Scientist: What surface of the target does this nanobody cover?

Colleague: It lies across strands and loops of a DUF177 domain-containing protein from Lentisphaerota, where hydrophobic side chains mix with charged ones. All structures and changes in binding here come from computation, not measurement.

Scientist: The target sequence is MIKIFTSRITYDGIIVEGEEPSEIFELDNERGLIAASPLKYKLKITPINGGYLATGSAEAIFELICDKCLAHFKERVKNSDICHLYENYHASELDLTEDIREDILILLPHRFMCSESCKGICFKCGTNLNIKQCSCHDTEKPDSVWNELNNLKI

The starting binder is QVQLQESGGGLVQAGGSLRLSCAASGSIGSFLYVGWYRQAPGKQRELVAHSIGPSNIKYADSVKGRFTISRDNAKNTVYLQMNSLKPEDTAVYYCNALTYKSGGRLRTYWGQGTQVTVSS

In silico complex, binder last:
């Protein structure tokens, strides 16, 4: 939970810095998200007329499965442009949890790719074609099968 | 939909062995990727082993030579044979699988996990 007592927010503002356990992300089990690091954040919270302005940055590292080659890879996601306005705010605590979570998750791509040039896998033997070629010659063309599967959504 | 259920966890003494099973039910699709992951309290979930077809099998360095992933496609079951267990292997173990569904979309499925506890 990313919460601050509003009594701690001075006229000049306050800097809050910390880490939240990865459970904050509420990870989608149907995606190729294996794990997340803690959410690191550094925020400045400044009083404004009738409320608060939160600005700053947050980041996390995600362990993902590539949609093409199925290899594990890590992706650092950083939002340096966090800006949230809390108008007419009179509660004793300012809860930033949902907004900071969403600032990170919105930067995740729809598809997880280890590289834009990823060659994928051989569908017959499972060889990662980014690392080596396989000897599967006779009938299947991985690119055509892969393109066919990818295009069915469109 | 595909459902995965782990079994075979429990309490074992250091140096002992366990065999985890992950049974798949539901849709008939082929599993391209099958894997075992583990998570200890306060740690990130980590890969233990995966199999991508017959040619692409990977183990975490901490388990190489002690653990073996295998599968029985006729039974829709994935196994993890764990030998020479250490207290450091204590975790919840999860299986996962990836398959293609109608519309060609790659889908990821996770089991609910099974506890493995290795006492010294």
């Amino acid at each position: 939970m990313i919460k601050i007592f509003t009594s701690r927010i001075t006229y000049d503002g306050i800097i809050v810095e910390g880490e939240e356990p990865s459970e904050i992300f509420e990870l989608d089990n149907e995606r190729g998200l294996i794990a997340a690091s803690p959410l690191k954040y550094k925020l400045k919270i400044t009083p404004i007329n009738g409320g608060y302005l939160a600005t700053g940055s947050a980041e996390a590292i995600f362990e993902l499965i590539c949609d093409k080659c199925l290899a594990h890879f890590k992706e650092r996601v950083k939002n340096s442009d966090i800006c949230h306005l809390y108008e007419n705010y009179h509660a004793s605590e300012l809860d930033l949890t949902e907004d900071i979570r969403e600032d990170i998750l919105i930067l995740l791509p729809h598809r997880f790719m280890c590289s834009e040039s990823c060659k994928g896998i051989c569908f017959k033997c499972g060889t990662n074609l980014n690392i080596k070629q396989c000897s599967c010659h006779d009938t299947e063309k991985p690119d055509s099968v892969w393109n066919e599967l990818n295009n069915l959504k469109i | 939909q595909v459902q995965l259920q782990e079994s075979g966890g429990g309490l074992v003494q250091a140096g002992g062995s366990l065999r985890l099973s992950c049974a798949a039910s539901g849709s008939i699709g082929s599993f391209l990727y099958v894997g075992w992951y583990r998570q200890a309290p306060g740690k990130q979930r980590e890969l233990v082993a995966h199999s991508i077809g017959p040619s692409n099998i990977k183990y975490a360095d901490s388990v190489k030579g002690r653990f073996t992933i295998s599968r029985d496609n006729a039974k829709n079951t994935v196994y993890l044979q764990m030998n020479s267990l250490k207290p450091e292997d204590t975790a919840v173990y999860y299986c996962n699988a990836l398959t293609y569904k109608s519309g060609g979309r790659l889908r990821t499925y996770w089991g609910q996990g099974t506890q493995v506890t290795v006492s010294s």

Numbering runs sequentially along each chain. The first design makes binder edits Y100L and R105Y in CDR3. Tyr100 rests against the target's Phe123 and Trp146, and Arg105 hydrogen-bonds to its His110. What happens?

Colleague: It comes out far behind the start in the prediction. No reliable pose emerges, so neither edit can be singled out.

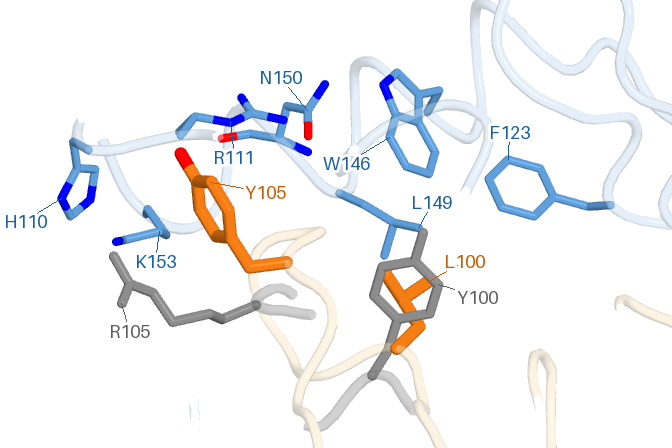
Y100L and R105Y overlaid on the earlier pose near target His110, Phe123 and Trp146, with old side chains gray, new ones orange and target residues blue. Only one of the repeated predictions is pictured each time, with dashes for its possible hydrogen bonds; a bond that most other predictions lack is treated as absent in the text.

Scientist: What about Y33F, Y100W and G103P? Binder Tyr33 touches target Leu70 and hydrogen-bonds to His72, Tyr100 meets Phe123 and Trp146, and Gly103 has no lasting contact.

Colleague: Predicted affinity decreases sharply, and the binder's placement is uncertain. The missing hydroxyl, larger ring or stiffer loop could each contribute.

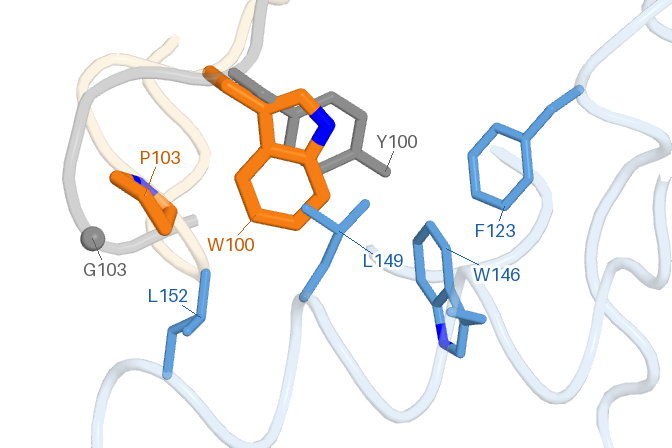
Y100W and G103P overlaid near target Phe123 and Trp146.

Scientist: And N56Q, G104S and T108N? Binder Asn56 hydrogen-bonds to the backbone of target Gly126, Gly104 is free, and Thr108 pairs backbones with target Glu30 and touches Arg31.

Colleague: The modelled interface deteriorates badly. Without a dependable pose, the cause stays open.

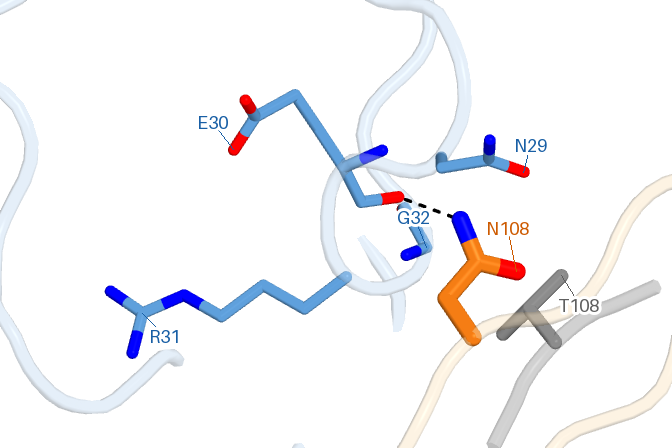
T108N beside target Glu30 and Arg31.

Scientist: Suppose Y33A and Y100E remove the rings facing the target's Leu70 and His72, and its Phe123 and Trp146?

Colleague: That falls far behind in the prediction, with no settled pose. Losing both rings and putting charge beside aromatic residues may be costly.

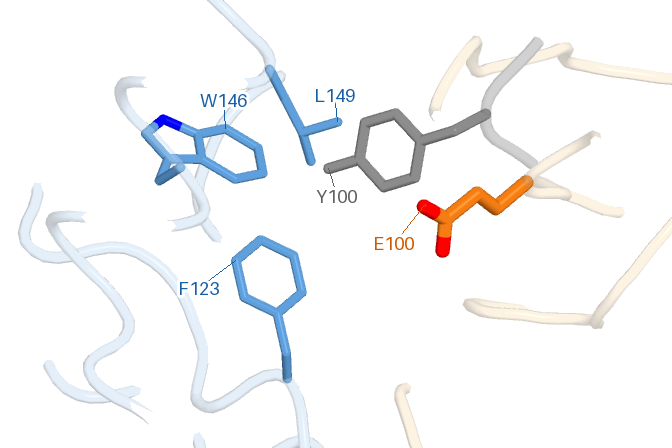
Y100E overlaid near target Phe123 and Trp146.

Scientist: How about P54W and R105Q, where the old residues meet target Cys125 and His110, respectively?

Colleague: Predicted affinity drops steeply. The binder cannot be placed reliably, so contacts offer no explanation.

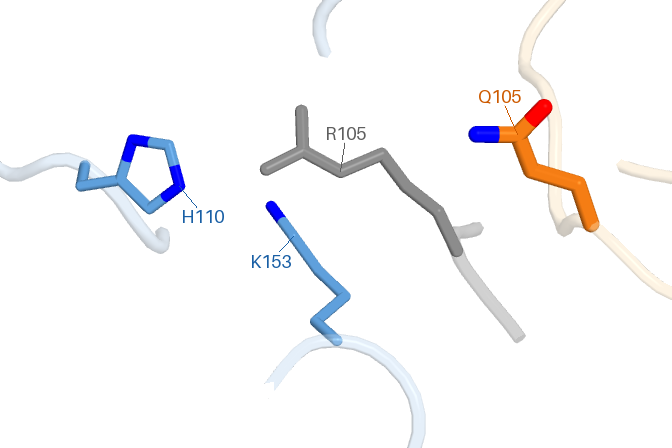
R105Q overlaid near target His110 and Lys153.

Scientist: Next are L98A and G103D. Binder Leu98 leans on target Ile65, while Gly103 has no partner.

Colleague: The prediction is essentially unchanged, so the start remains the current lead. Neither new residue holds a contact, though binder Ile52 gains target Gly126. Leucine's bulk seems dispensable here.

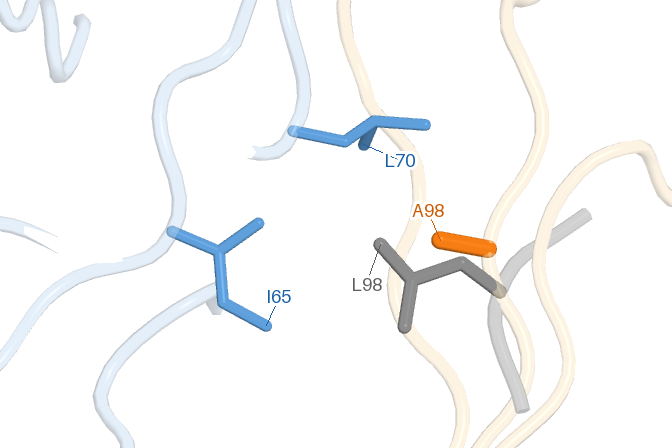
L98A near target Ile65 and Leu70.

Scientist: What if Y100L and R105Y, at the contacts with target Phe123, Trp146 and His110, are joined by L106F? Binder Leu106 touches target Asp67 and Leu70.

Colleague: The modelled interface improves, and this becomes the current lead. Phe106 lies against the target's Leu70, Ile121 and Phe123 and pairs backbones with Asp67. Binder Tyr105 spreads over target Asp67, Lys68, Arg111 and Met113, while Leu100 keeps Phe123. The pose shifts, costing binder Tyr33 its hydrogen bond to target His72. Only L106F separates this from the first design, so it makes the difference in this combination, probably because its ring fills the hydrophobic patch better.

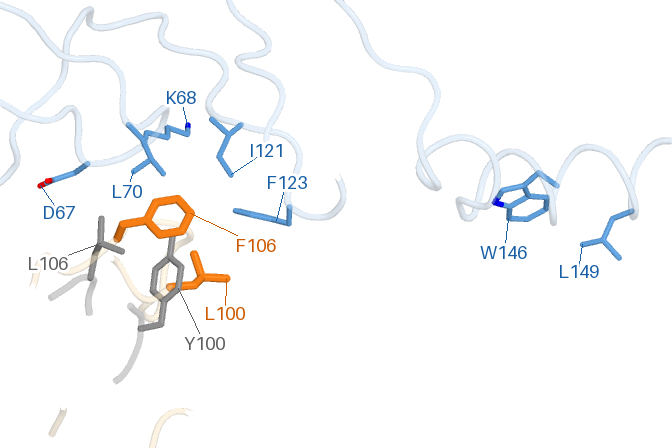
L106F and Y100L near target Leu70, Ile121 and Phe123.

Scientist: From there, what of N56Y and F106K? Binder Asn56 bonds to the backbone of target Gly126, and Phe106 holds that patch and Asp67.

Colleague: Predicted affinity decreases greatly, and no trustworthy pose remains. Lysine's charge plausibly suits the patch poorly, though N56Y may also matter.

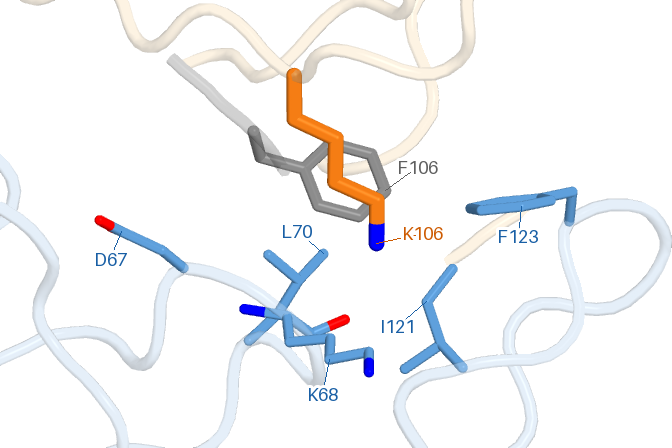
F106K overlaid near target Leu70, Ile121 and Phe123.

Scientist: And L100R with Y105F? Binder Leu100 touches target Phe123, and Tyr105 covers Asp67, Lys68, Arg111 and Met113.

Colleague: The pair lands far behind in the prediction, with its placement unresolved. Charge beside Phe123 may be unwelcome, but the lost hydroxyl could also count.

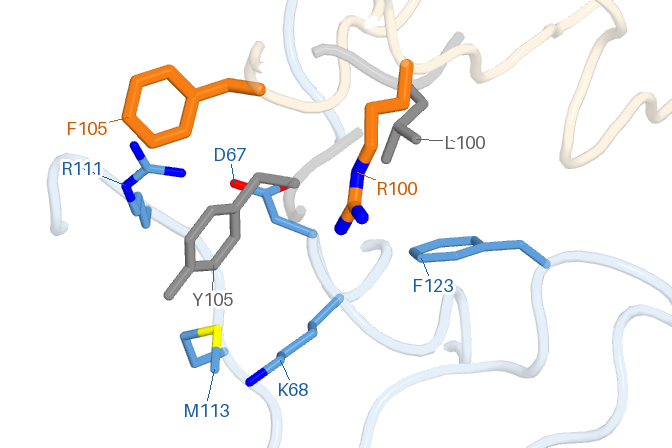
Y105F and L100R overlaid near target Arg111, Met113 and Phe123.

Scientist: Now take L32I, in CDR1, with G103D. Binder Leu32 only grazes target Ile121 and Phe123, and Gly103 is unengaged.

Colleague: Predicted affinity increases, and both edits enter the current lead. Ile32 reaches the target's Trp146 and Leu149, and Asp103 forms a salt bridge with its Arg111. Either could help. Asp103 found no partner earlier, so the bridge may depend on the shifted pose.

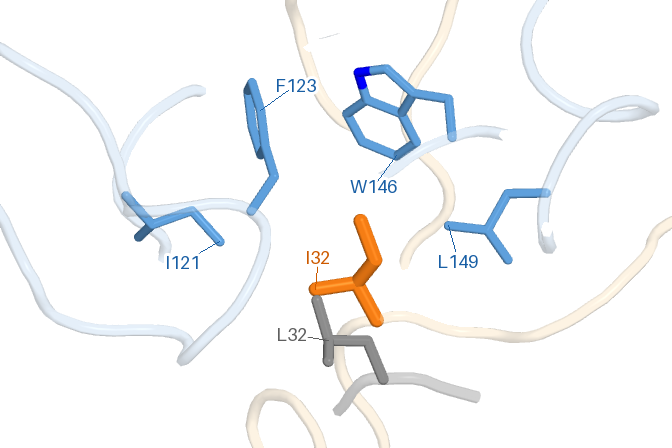
L32I near target Phe123, Trp146 and Leu149.

Scientist: What about L100I, S102T and Y105R? Binder Leu100 now meets target Phe123 and Trp146, Ser102 is free, and Tyr105 retains its patch around Arg111.

Colleague: The modelled interface deteriorates severely, leaving no credible pose. Arginine might be repelled by target Lys68 and Arg111, but the edits cannot be separated.

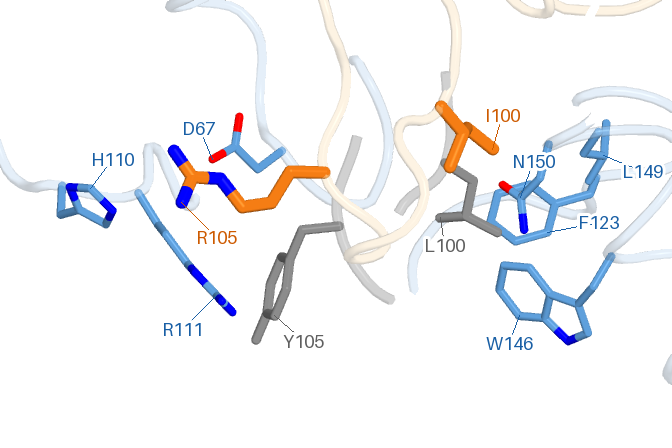
Y105R and L100I overlaid near target Arg111, Phe123 and Trp146.

Scientist: And L100R with Y105E, replacing those same contacts?

Colleague: This too trails far behind in the prediction, without a reliable pose. Both designs carrying Arg100 fare poorly, which casts suspicion on it without isolating it.

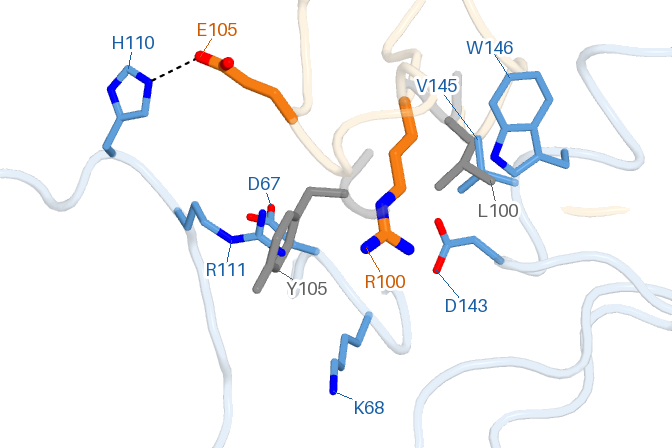
L100R and Y105E overlaid near target Lys68, Arg111 and Trp146.

Scientist: Consider I32M, H50T and T99F. Binder Ile32 touches target Trp146 and Leu149, His50 brushes His72, and Thr99 has no steady partner.

Colleague: Predicted affinity decreases. Met32 meets target Phe123 and Val145 instead, and neither Thr50 nor Phe99 engages. Flexible methionine may fit less snugly, though the other edits could affect the binder's own shape.

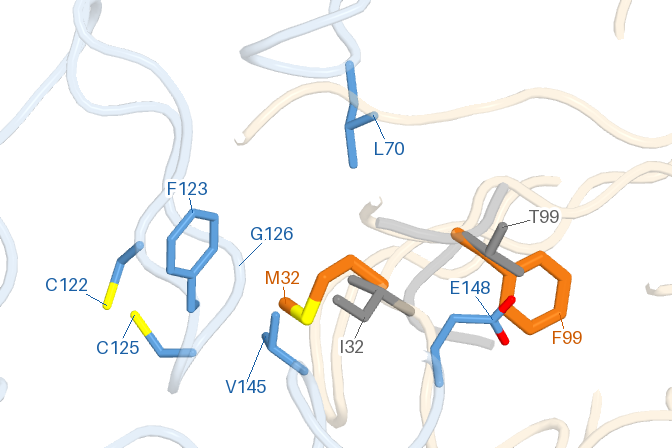
I32M and T99F near target Phe123 and Val145.

Scientist: What do I28L and T99S do, when neither old residue holds the target?

Colleague: The prediction stays about level, and the current lead stands. The replacements make no lasting contacts either, although binder Tyr105 loses target Lys68.

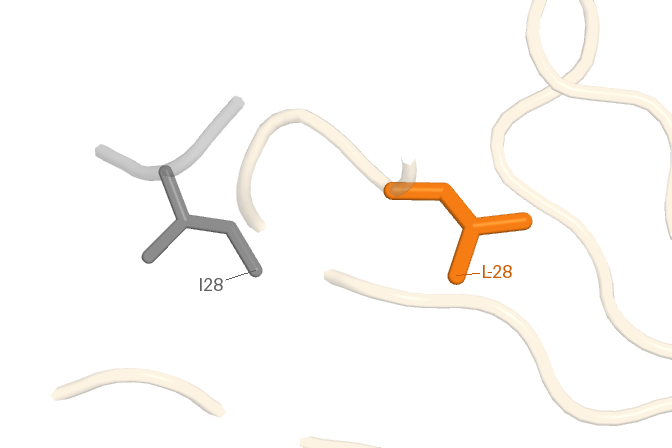
I28L with the old binder laid onto the new pose and no target residue close enough to draw.

Scientist: How about S30N and L98A? Binder Ser30 is free, and Leu98 now only skims target Ile65 and Leu70.

Colleague: This comes out ahead in the prediction and becomes the current lead. Asn30 has no steady contact, Ala98 just brushes target Leu70, and binder Ile32 loses target Trp146. The contacts do not explain the gain.

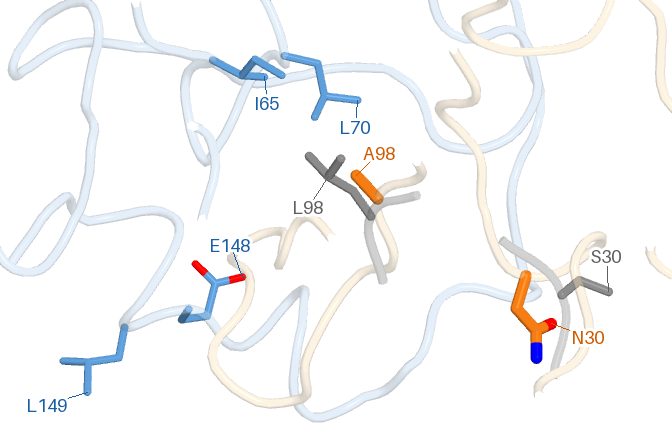
S30N and L98A near target Ile65, Leu70, Glu148 and Leu149.

Scientist: And I52N with Y105N? Binder Ile52 touches target Leu70 and Gly126, and Tyr105 covers Asp67, Lys68, Arg111 and Met113.

Colleague: The modelled interface deteriorates. Asn52 loses Leu70, while Asn105 keeps Asp67 and hydrogen-bonds to Arg111. The pose shifts and binder Asp103 loses its salt bridge. The small polar side chains probably cannot replace the lost packing.

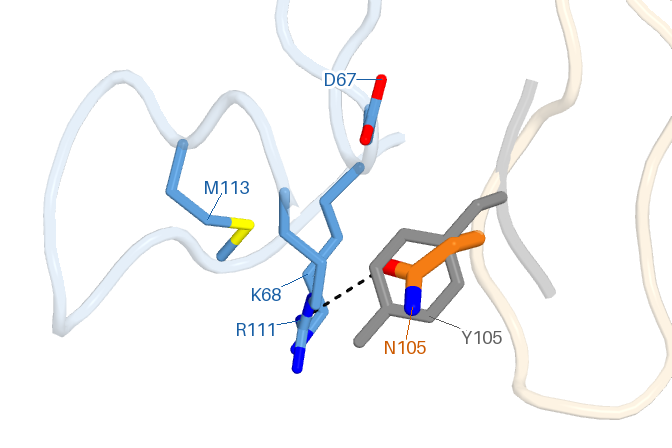
Y105N near target Asp67, Lys68, Arg111 and Met113.

Scientist: What about G104S and Y105I, with binder Gly104 free and Tyr105 on that same patch?

Colleague: Predicted affinity holds roughly steady, so neither edit is kept. Ser104 touches target Lys68 and Ile105 touches Arg111, while binder Asp103's salt bridge disappears. Neither the ring nor the bridge appears essential, at least with Ser104 present.

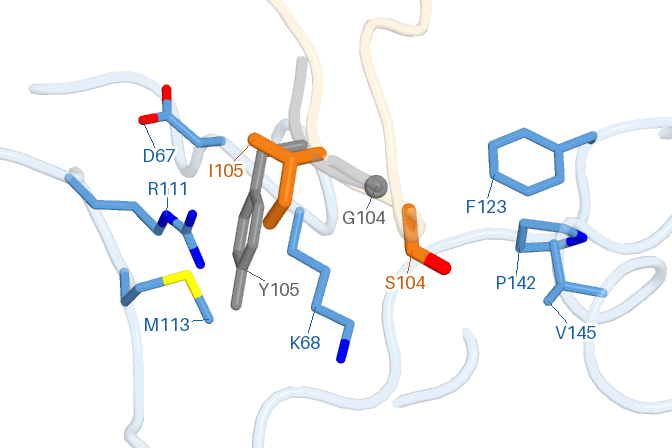
Y105I and G104S near target Lys68 and Arg111.

Scientist: Which design is best overall?

Colleague: The one carrying S30N, L32I, L98A, Y100L, G103D, R105Y and L106F. It is far ahead of the start in the prediction, with moderate confidence in its interface.

Its sequence is QVQLQESGGGLVQAGGSLRLSCAASGSIGNFIYVGWYRQAPGKQRELVAHSIGPSNIKYADSVKGRFTISRDNAKNTVYLQMNSLKPEDTAVYYCNAATLKSDGYFRTYWGQGTQVTVSS

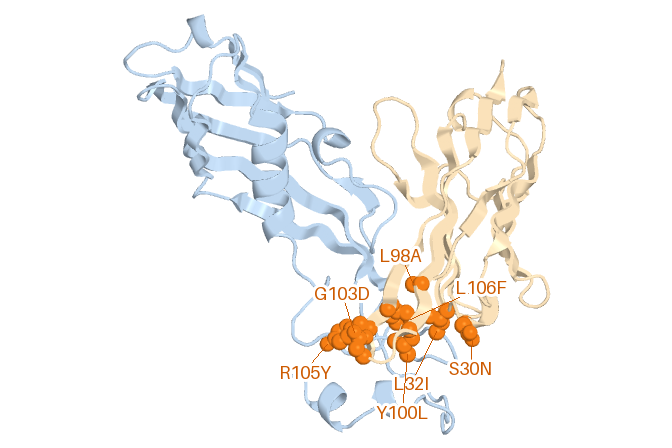
The final complex, with the target pale blue, the binder pale orange and changed side chains as orange spheres.

Scientist: So what does this target want from a binder?

Colleague: The predictions favor hydrophobic cover over its Leu70, Ile121 and Phe123. Binder Phe106 has the clearest support, surrounded by Ile32, Tyr33, Ile52 and Leu100. Beside that patch, they favor an uncharged, bulky residue at binder position 105 against target Arg111, with Asp103 offering a salt bridge. Binder position 98 can be small. The framework contributes too, though no edit tests it: Tyr37 and Leu47 meet target His72, and Trp110 lies against Ile34.

The predictions discourage charge at binder positions 100, 105 and 106 in this pose, and small polar residues at 52 and 105 together. Those cautions remain tentative, because each comes from edits made in combination.